# Editing a minibinder against a Cellulomonas MarR family regulator

The target is a DNA-binding MarR family transcriptional regulator from Cellulomonas.

Target sequence: MADRITVTLHELVALLDAYADDVLRAEHAITFGDYRYLATLAELDRPDITELARCLMLTKAAVSKHLPSLEARGWVERSADPAHGRRVVVGLTPAGVRVVDEAGGRLDADFAATFTGGHPPLDLDALHAGLRTAVVRVQEKLGGPPPR

Starting binder: MSRAERERKAKWALEDVEETVENMEWLVEEKSSTPNPSEEDRRQWALVADHLDWTLAFQLRRLAEALEALR

Predicted complex (target, then binder):
């Protein structure tokens, strides 16, 4: 029973990601992998490499190796952290922001239509609230007192 | 779907697998180059490994489906 819900969640995420990759490659000339970098940068607001890698669930080496290709595309830039002088942070360029806004808006609209357009239609607000509640409960369980 | 479209989808599926494998190789390299890992290192590596394992499993399924569509 519990295994079936966790398997379903993993399958849902994989299907959403595969669909996003198809749309992104066909319509926005960007892979889902590259889009994950840009969308994560939009959320974190100028993180360093360590924070970016942690949120992407990649190693620092993988992230460092990949960033030059995103810079070459004009989507990201590196700069010094003004508060720390020599700390390097990664941010979106205006072109990177536009890619996230346009591609993200397109994907959000597709997913909303997909979830609400069937029979019976899903209640997207209720689904989102339920998933957010589940996330909080699992986070609390992981952060609870050490088991005895 | 045309054959050209099916071939393109298979190529994309293969590229995705190759990228995931490269990220898995970077994880192996990071572990082997960190002789005294911290608790935070081990926790992050577990999250990275879990993410990459699930990603690869679904990417391989997609690749197999794309190749079957070419037969």
């Amino acid at each position: 029973m519990a295994d079936r819900i966790t398997v379903t969640l993993h399958e849902l995420v994989a299907l959403l990601d595969a669909y996003a990759d198809d749309v992104l490659r066909a319509e926005h000339a960007i892979t889902f992998g590259d889009y994950r970098y840009l969308a994560t940068l939009a959320e974190l607001d100028r993180p360093d490499i360590t924070e970016l890698a942690r949120c992407l669930m990649l190693t620092k080496a993988a992230v460092s190796k990949h960033l030059p290709s995103l810079e070459a595309r004009g989507w990201v830039e590196r700069s010094a952290d003004p508060a720390h002088g020599r700390r390097v942070v990664v941010g979106l360029t205006p072109a990177g922001v536009r890619v996230v806004d346009e591609a993200g808006g397109r994907l959000d609209a597709d997913f909303a239509a997909t979830f609400t357009g069937g029979h019976p239609p899903l209640d997207l607000d209720a689904l989102h609230a339920g998933l957010r509640t589940a996330v909080v409960r699992v986070q609390e369980k992981l952060g609870g007192p050490p088991p005895r | 779907m045309s054959r050209a479209e099916r071939e393109r989808k298979a190529k994309w599926a293969l590229e995705d697998v190759e990228e995931t494998v490269e990220n898995m190789e970077w994880l192996v390299e990071e572990k082997s180059s960190t002789p005294n890992p911290s608790e935070e290192d081990r926790r992050q590596w577990a999250l990275v490994a879990d993410h990459l394992d699930w990603t690869l499993a679904f990417q391989l399924r997609r690749l197999a489906e794309a190749l079957e569509a070419l037969r």

All structures and binding effects here are computed rather than measured, so experiments could tell a different story.

## V28P and F58T

Binder Val28, in helix 1, has no steady contact with the target, while Phe58, in helix 2, rests on target Ala14. With V28P and F58T, the binder is predicted to hold the target more tightly than the starting design, and this mutant becomes the working design.

Pro28 makes no steady contact either, and Thr58 still meets Ala14, so that contact doesn't need an aromatic ring. Elsewhere, binder Trp26 reaches target Thr59 and binder Arg43 hydrogen-bonds to the backbone of target Leu142, although binder Glu19 now sits near the like-charged target Asp34. A subtle resettling of the helices may explain the gain, but neither edit can be credited alone.

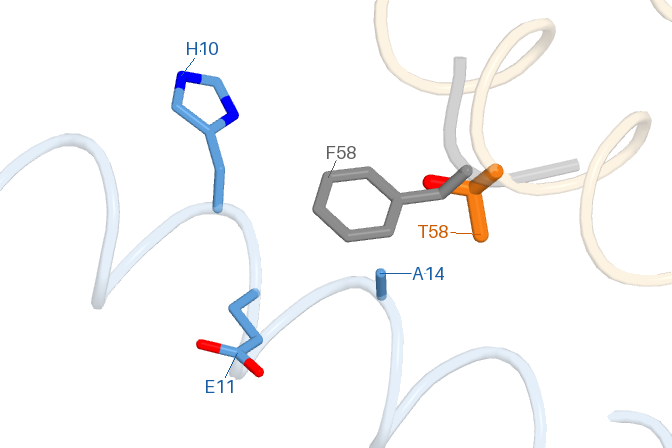
F58T beside target His10, Glu11 and Ala14, with the old side chain gray, the new one orange and target residues blue. These views use one predicted model apiece and draw its polar contacts as dashes; some don't hold up in repeat predictions, and the text doesn't count them.

## K9L and E40Y

Both binder residues form salt bridges: Lys9 in helix 1 with target Asp22, and Glu40 in helix 2 with target Arg54. Predicted binding by this mutant trails far behind the working design, so the edits are dropped.

No reliable bound arrangement emerges, leaving no new contacts to read. Neither replacement is charged, and giving up both ion pairs at once is a plausible cause.

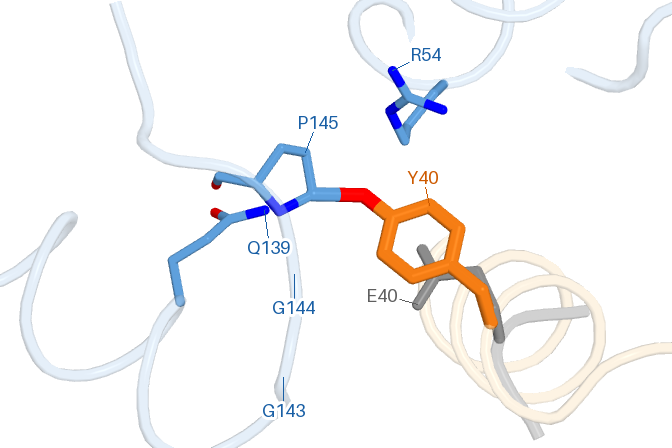
E40Y with target Arg54, Gln139, Gly143, Gly144 and Pro145.

## Q44Y and H51W

In helix 2, binder Gln44 lies against target Arg54 and hydrogen-bonds to its backbone, and binder His51 leans on target Met57. Carrying Q44Y and H51W, the modelled complex appears far less stable than the working design, which stays unchanged.

The binder's placement becomes uncertain. Two larger rings on the same helix face may crowd this stretch of the target.

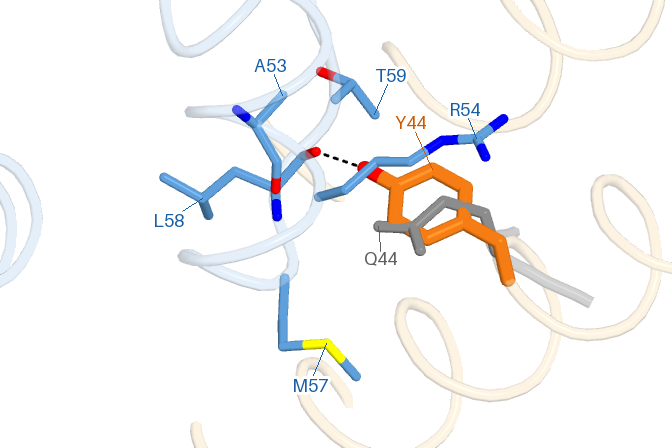
Q44Y with target Ala53, Arg54, Met57, Leu58 and Thr59.

## E40Y and V48S

Here the edit to binder Glu40, the partner of target Arg54, is paired with one at binder Val48, which nestles against target Met57 and Leu58. Under these edits the interface is expected to weaken, and neither is kept.

Tyr40 touches Arg54 without a salt bridge, Ser48 hydrogen-bonds to the Met57 backbone, and binder Gln44 loses its hydrogen bond to the Arg54 backbone. One new polar contact probably can't repay the lost charge pairing and hydrophobic packing. Still, Tyr40 is compatible with a defined complex here, so it may not be the whole problem in the K9L/E40Y mutant.

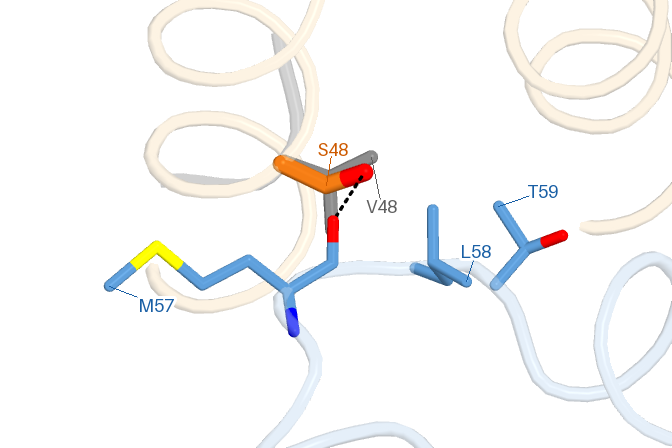
V48S with target Met57, Leu58 and Thr59.

## E15L and H51Y

Binder Glu15, in helix 1, forms a salt bridge with target Arg25, and binder His51 sits against target Met57. Compared with the working design, this mutant shows a large loss of predicted affinity and is set aside.

Leu15 finds no steady partner. Tyr51 keeps Met57 and adds packing and a hydrogen bond with target Arg36. The lost salt bridge may outweigh those additions, though both mutants with a bigger ring at position 51 fare badly, so size could matter too.

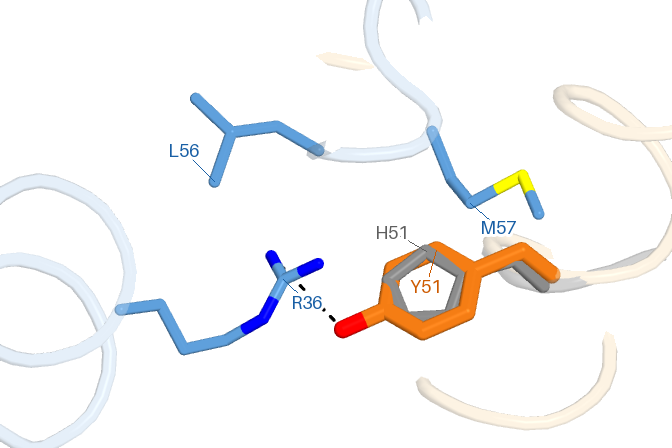
H51Y with target Arg36, Leu56 and Met57.

## D50E and R62Q

Both positions are in helix 2, where binder Asp50 only grazes target His10 and binder Arg62 lies on target Ala18. With these edits, the binder is predicted to bind about as tightly as the working design, and they aren't adopted.

Glu50 has no steady contact, while Gln62 hydrogen-bonds to the backbone of target Ala14. This looks like an even trade of minor contacts, suggesting that position 62 can manage with a neutral polar side chain.

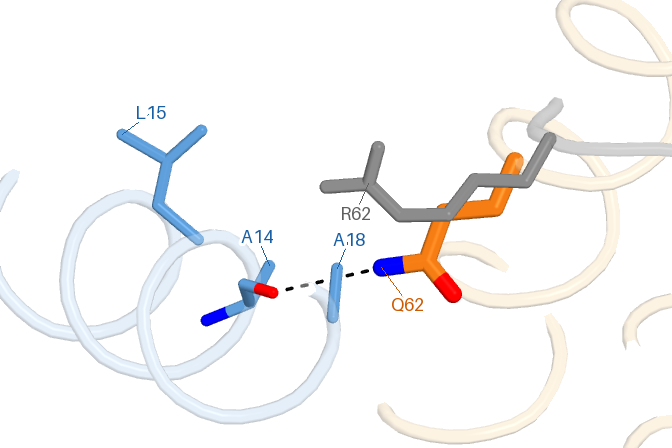
R62Q with target Ala14, Leu15 and Ala18.

## R43H and L52V

Binder Arg43 contacts target Leu142 and hydrogen-bonds to its backbone, while binder Leu52, also in helix 2, just brushes target Leu58. Computed binding by this mutant falls well short of the working design, so both edits are discarded.

His43 scarcely reaches Leu142 and Val52 has no steady contact, though binder Gln44 gains a hydrogen bond to the backbone of target Ala53. Shorter side chains may cost reach, and beta-branched valine suits a helix less well than leucine does.

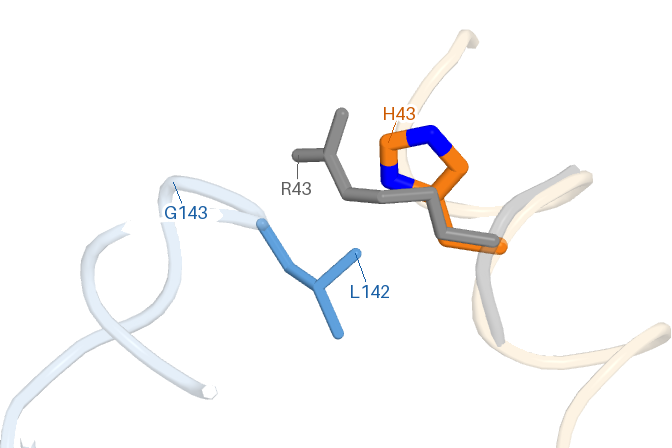
R43H with target Leu142 and Gly143.

## D16Q and L47F

Binder Asp16, in helix 1, has mixed company: a salt bridge with target Arg25 and a like charge nearby in target Asp21. Binder Leu47, in helix 2, lightly touches target Met57. With both edits, the modelled complex appears less stable, and the working design stands.

Phe47 packs against Met57, but Gln16 holds nothing steadily and the binder shifts. Binder Trp12 moves from target Arg25 to Asp17, Ala18 and Asp21. The repulsion between binder Glu19 and target Asp34 goes, but so does a salt bridge between binder Glu22 and target Lys65. Relieving repulsion apparently isn't enough when useful contacts leave with it.

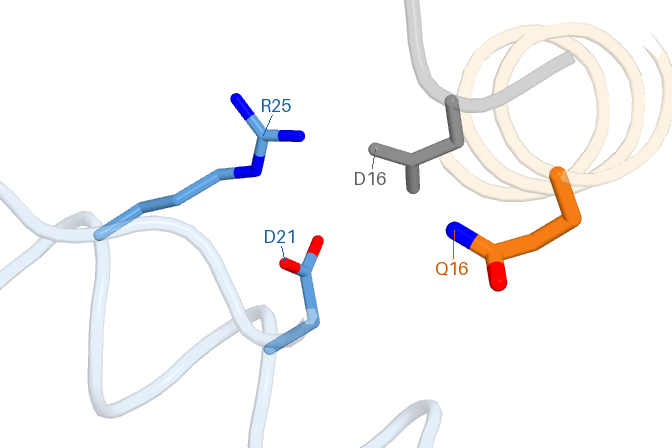
D16Q with target Asp21 and Arg25.

## E19T and N23V

In helix 1, binder Glu19 sits close to the like-charged target Asp34, and binder Asn23 rests on target Leu58. The interface is predicted to become much weaker under these edits, so they go no further.

No dependable complex is found. The old contacts don't explain this, since removing a repulsion and placing valine by leucine both sound reasonable. Two beta-branched residues a turn apart might strain the helix.

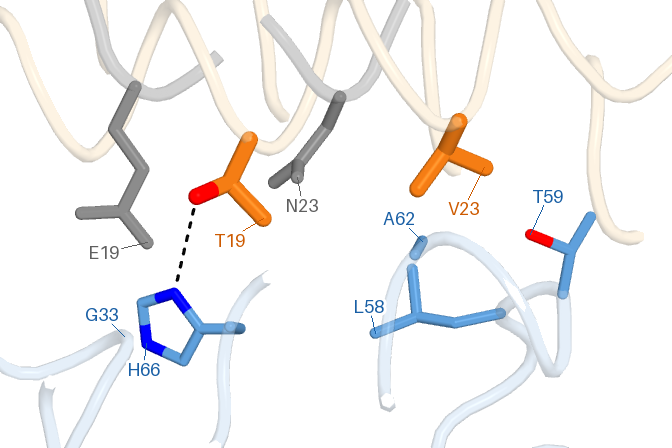
N23V and E19T with target Gly33, Leu58, Thr59, Ala62 and His66.

## W26F and W54P

Binder Trp26, in helix 1, covers target Thr59, Ala61, Ala62 and Lys65. Binder Trp54, in helix 2, stacks against target His10 and hydrogen-bonds to it, backbone included. Relative to the working design, this mutant suffers a steep drop in predicted affinity and is not kept.

It has no convincing docked position. Proline is the natural suspect, because it removes the indole and disrupts backbone hydrogen bonding in mid-helix, but this pair can't separate it from W26F.

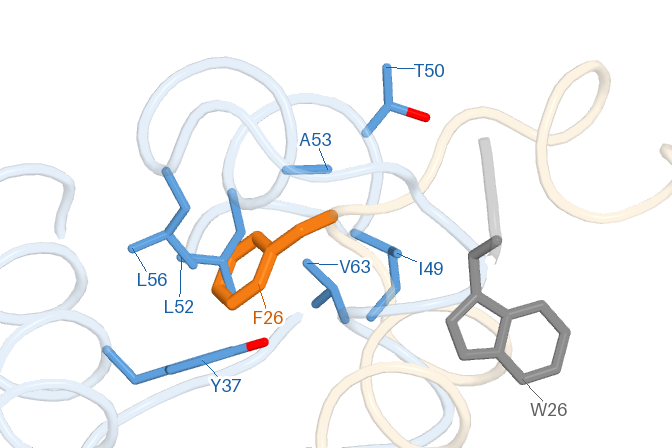
W26F, laid onto the earlier design's pose, with target Tyr37, Ile49, Thr50, Leu52, Ala53, Leu56 and Val63.

## E30L and R62A

Binder Glu30, late in helix 1, touches target Thr59 and hydrogen-bonds to the backbone of target Lys60. Binder Arg62 lies on target Ala18. This mutant is predicted to bind far more loosely, and the working design is retained.

The bound arrangement is again unresolved. Leucine can't supply Glu30's side-chain hydrogen bond, and alanine lacks the reach and polarity of arginine or glutamine at position 62. Either loss could contribute.

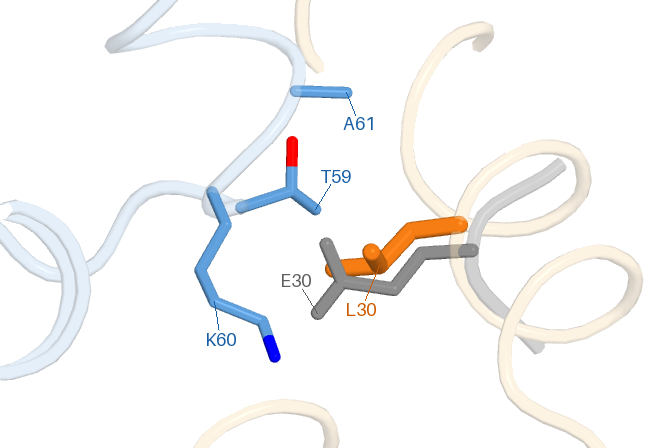
E30L, laid onto the earlier design's pose, with target Thr59, Lys60 and Ala61.

## W12Q and R43I

Binder Trp12, in helix 1, lies across target Arg25 and Ala26, and binder Arg43 engages target Leu142. Expected binding by this mutant lags far behind the working design, so neither edit carries forward.

There is no trustworthy complex to inspect. Glutamine probably can't replace a broad ring lying against arginine, and isoleucine has no side-chain donor for the Leu142 backbone.

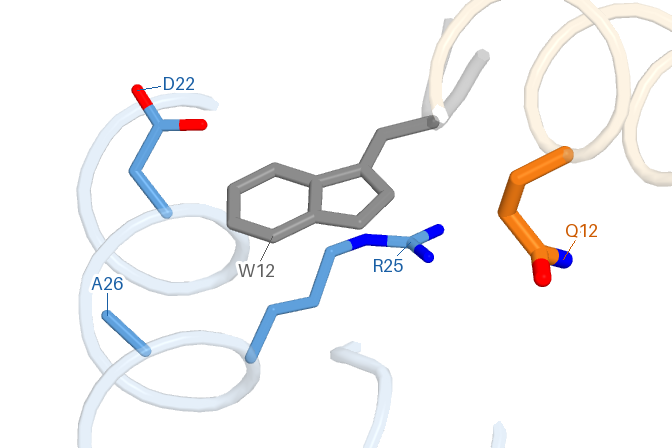
W12Q with target Asp22, Arg25 and Ala26.

## K9Q and E19K

Binder Lys9 pairs with target Asp22, whereas binder Glu19 faces a like charge in target Asp34. Carrying these edits, the computed complex looks less stable than the working design, and they are dropped.

Gln9 makes only a glancing contact with Asp22. Lys19 touches and hydrogen-bonds to target His66 instead of pairing with Asp34. The likely reading is that a salt bridge is lost and the charge reversal doesn't supply another, which fits the poor showing of the K9L mutant.

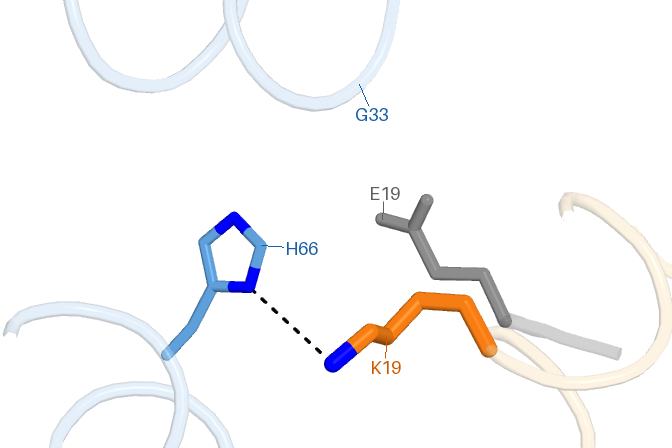
E19K with target Gly33 and His66.

## D16N and W26E

Binder Asp16 sits between attraction to target Arg25 and repulsion from target Asp21. Binder Trp26 spreads over target Thr59, Ala61, Ala62 and Lys65. Under these edits the interface is predicted to become much stronger, and this mutant is the new working design.

Asn16 hydrogen-bonds to both Asp21 and Arg25. Its amide can donate and accept, and it keeps aspartate's length, which may be why it makes contacts the longer Gln16 misses. Glu26 still touches Ala61 and Ala62 and forms a salt bridge with Lys65, while binder Glu22 loses its own. Binder Lys9 also packs against target Asp22, and binder Arg43 loses its hydrogen bond to target Leu142, so that bond seems dispensable. Better charge matching at both sites is a likely explanation, though each edit's share is unknown.

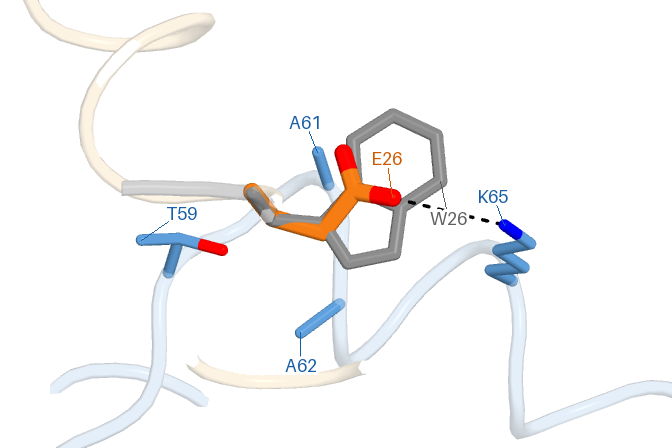
W26E with target Thr59, Ala61, Ala62 and Lys65.

## N16R and E30D

Binder Asn16 links target Asp21 and Arg25, and binder Glu30 holds target Thr59 and the Lys60 backbone. Against the working design, this mutant shows a large predicted loss of affinity and is left behind.

Arg16 hardly meets either partner, Asp30 has no steady contact, and the binder shifts. Binder Glu22 regains its salt bridge with target Lys65, but binder Lys9 loses packing on target Asp22, binder Trp12 leaves target Ala26, and binder Arg62 loses a salt bridge with target Asp21. Arginine is probably too long and too positive beside Arg25, and aspartate too short to reach the loop.

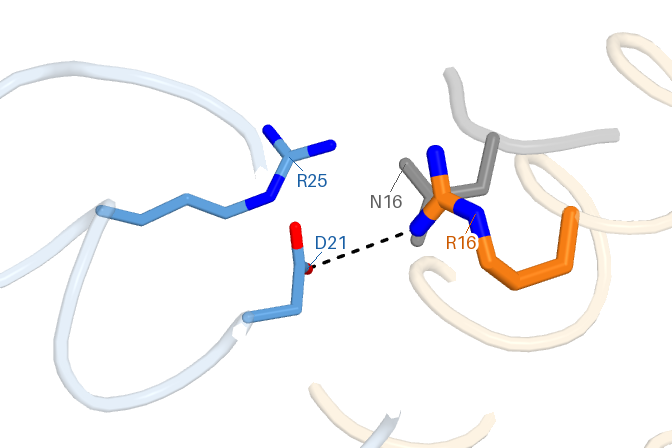
N16R with target Asp21 and Arg25.

## Q44F and L52M

Binder Gln44 rests against target Arg54, and binder Leu52 skims target Leu58. With these edits the binder is predicted to bind much more loosely, so the working design doesn't change.

No clear binding position emerges. Together with the Q44Y mutant, this hints that position 44 dislikes aromatic rings, although a second edit clouds both cases.

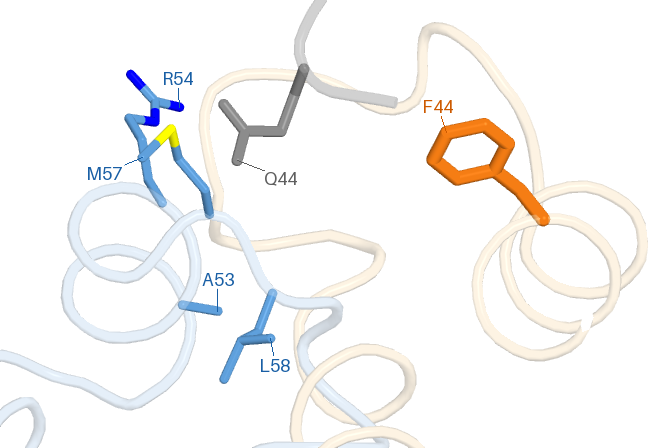
Q44F, laid onto the earlier design's pose, with target Ala53, Arg54, Met57 and Leu58.

## What this target wants from a binder

The best design carries D16N, W26E, V28P and F58T. It is predicted to bind far better than the starting binder, with a confidently modelled interface.

Final binder: MSRAERERKAKWALENVEETVENMEELPEEKSSTPNPSEEDRRQWALVADHLDWTLATQLRRLAEALEALR

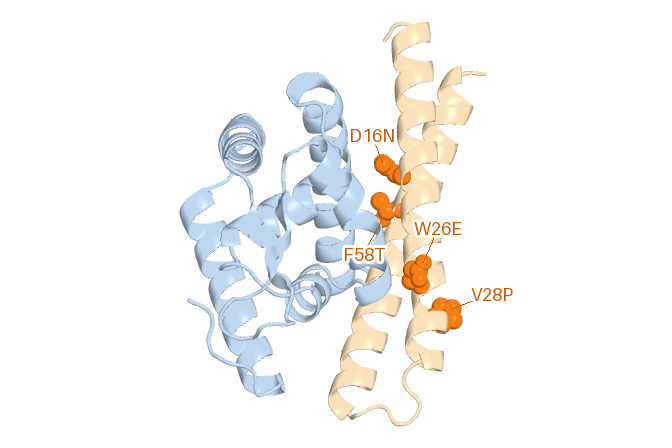
The whole final complex, with the target pale blue, the binder pale orange and side chains that differ from the start as orange spheres.

Since the edits come in pairs, individual preferences are inferences. Around target Asp21, Asp22 and Arg25, the predictions favor matched charges and a short amide: binder Lys9 for Asp22, Glu15 for Arg25, and Asn16 between Asp21 and Arg25, with Trp12 lying over Arg25 and Ala26. Farther along helix 1, they favor glutamate at 26 for target Lys65 and at 30 for the Lys60 backbone, while binder Asn23 and Leu27 cover target Leu58 and Thr59.

On helix 2, they favor modest side chains, with binder Gln44 on target Arg54 and Val48 and His51 around target Met57. Binder Trp54 covers target His10, Val13 and Ala14, and a small Thr58 suffices beside Ala14. Binder Arg62 reaches target Ala18, Asp21 and Asp22, though glutamine appears tolerable there in an earlier design.

The predictions disfavor trading salt bridges for neutral side chains that find no equivalent partner, larger rings at 44 or 51, longer residues at 16, and leucine or aspartate at 30. Proline at 54 also looks risky, even though it is accommodated at 28.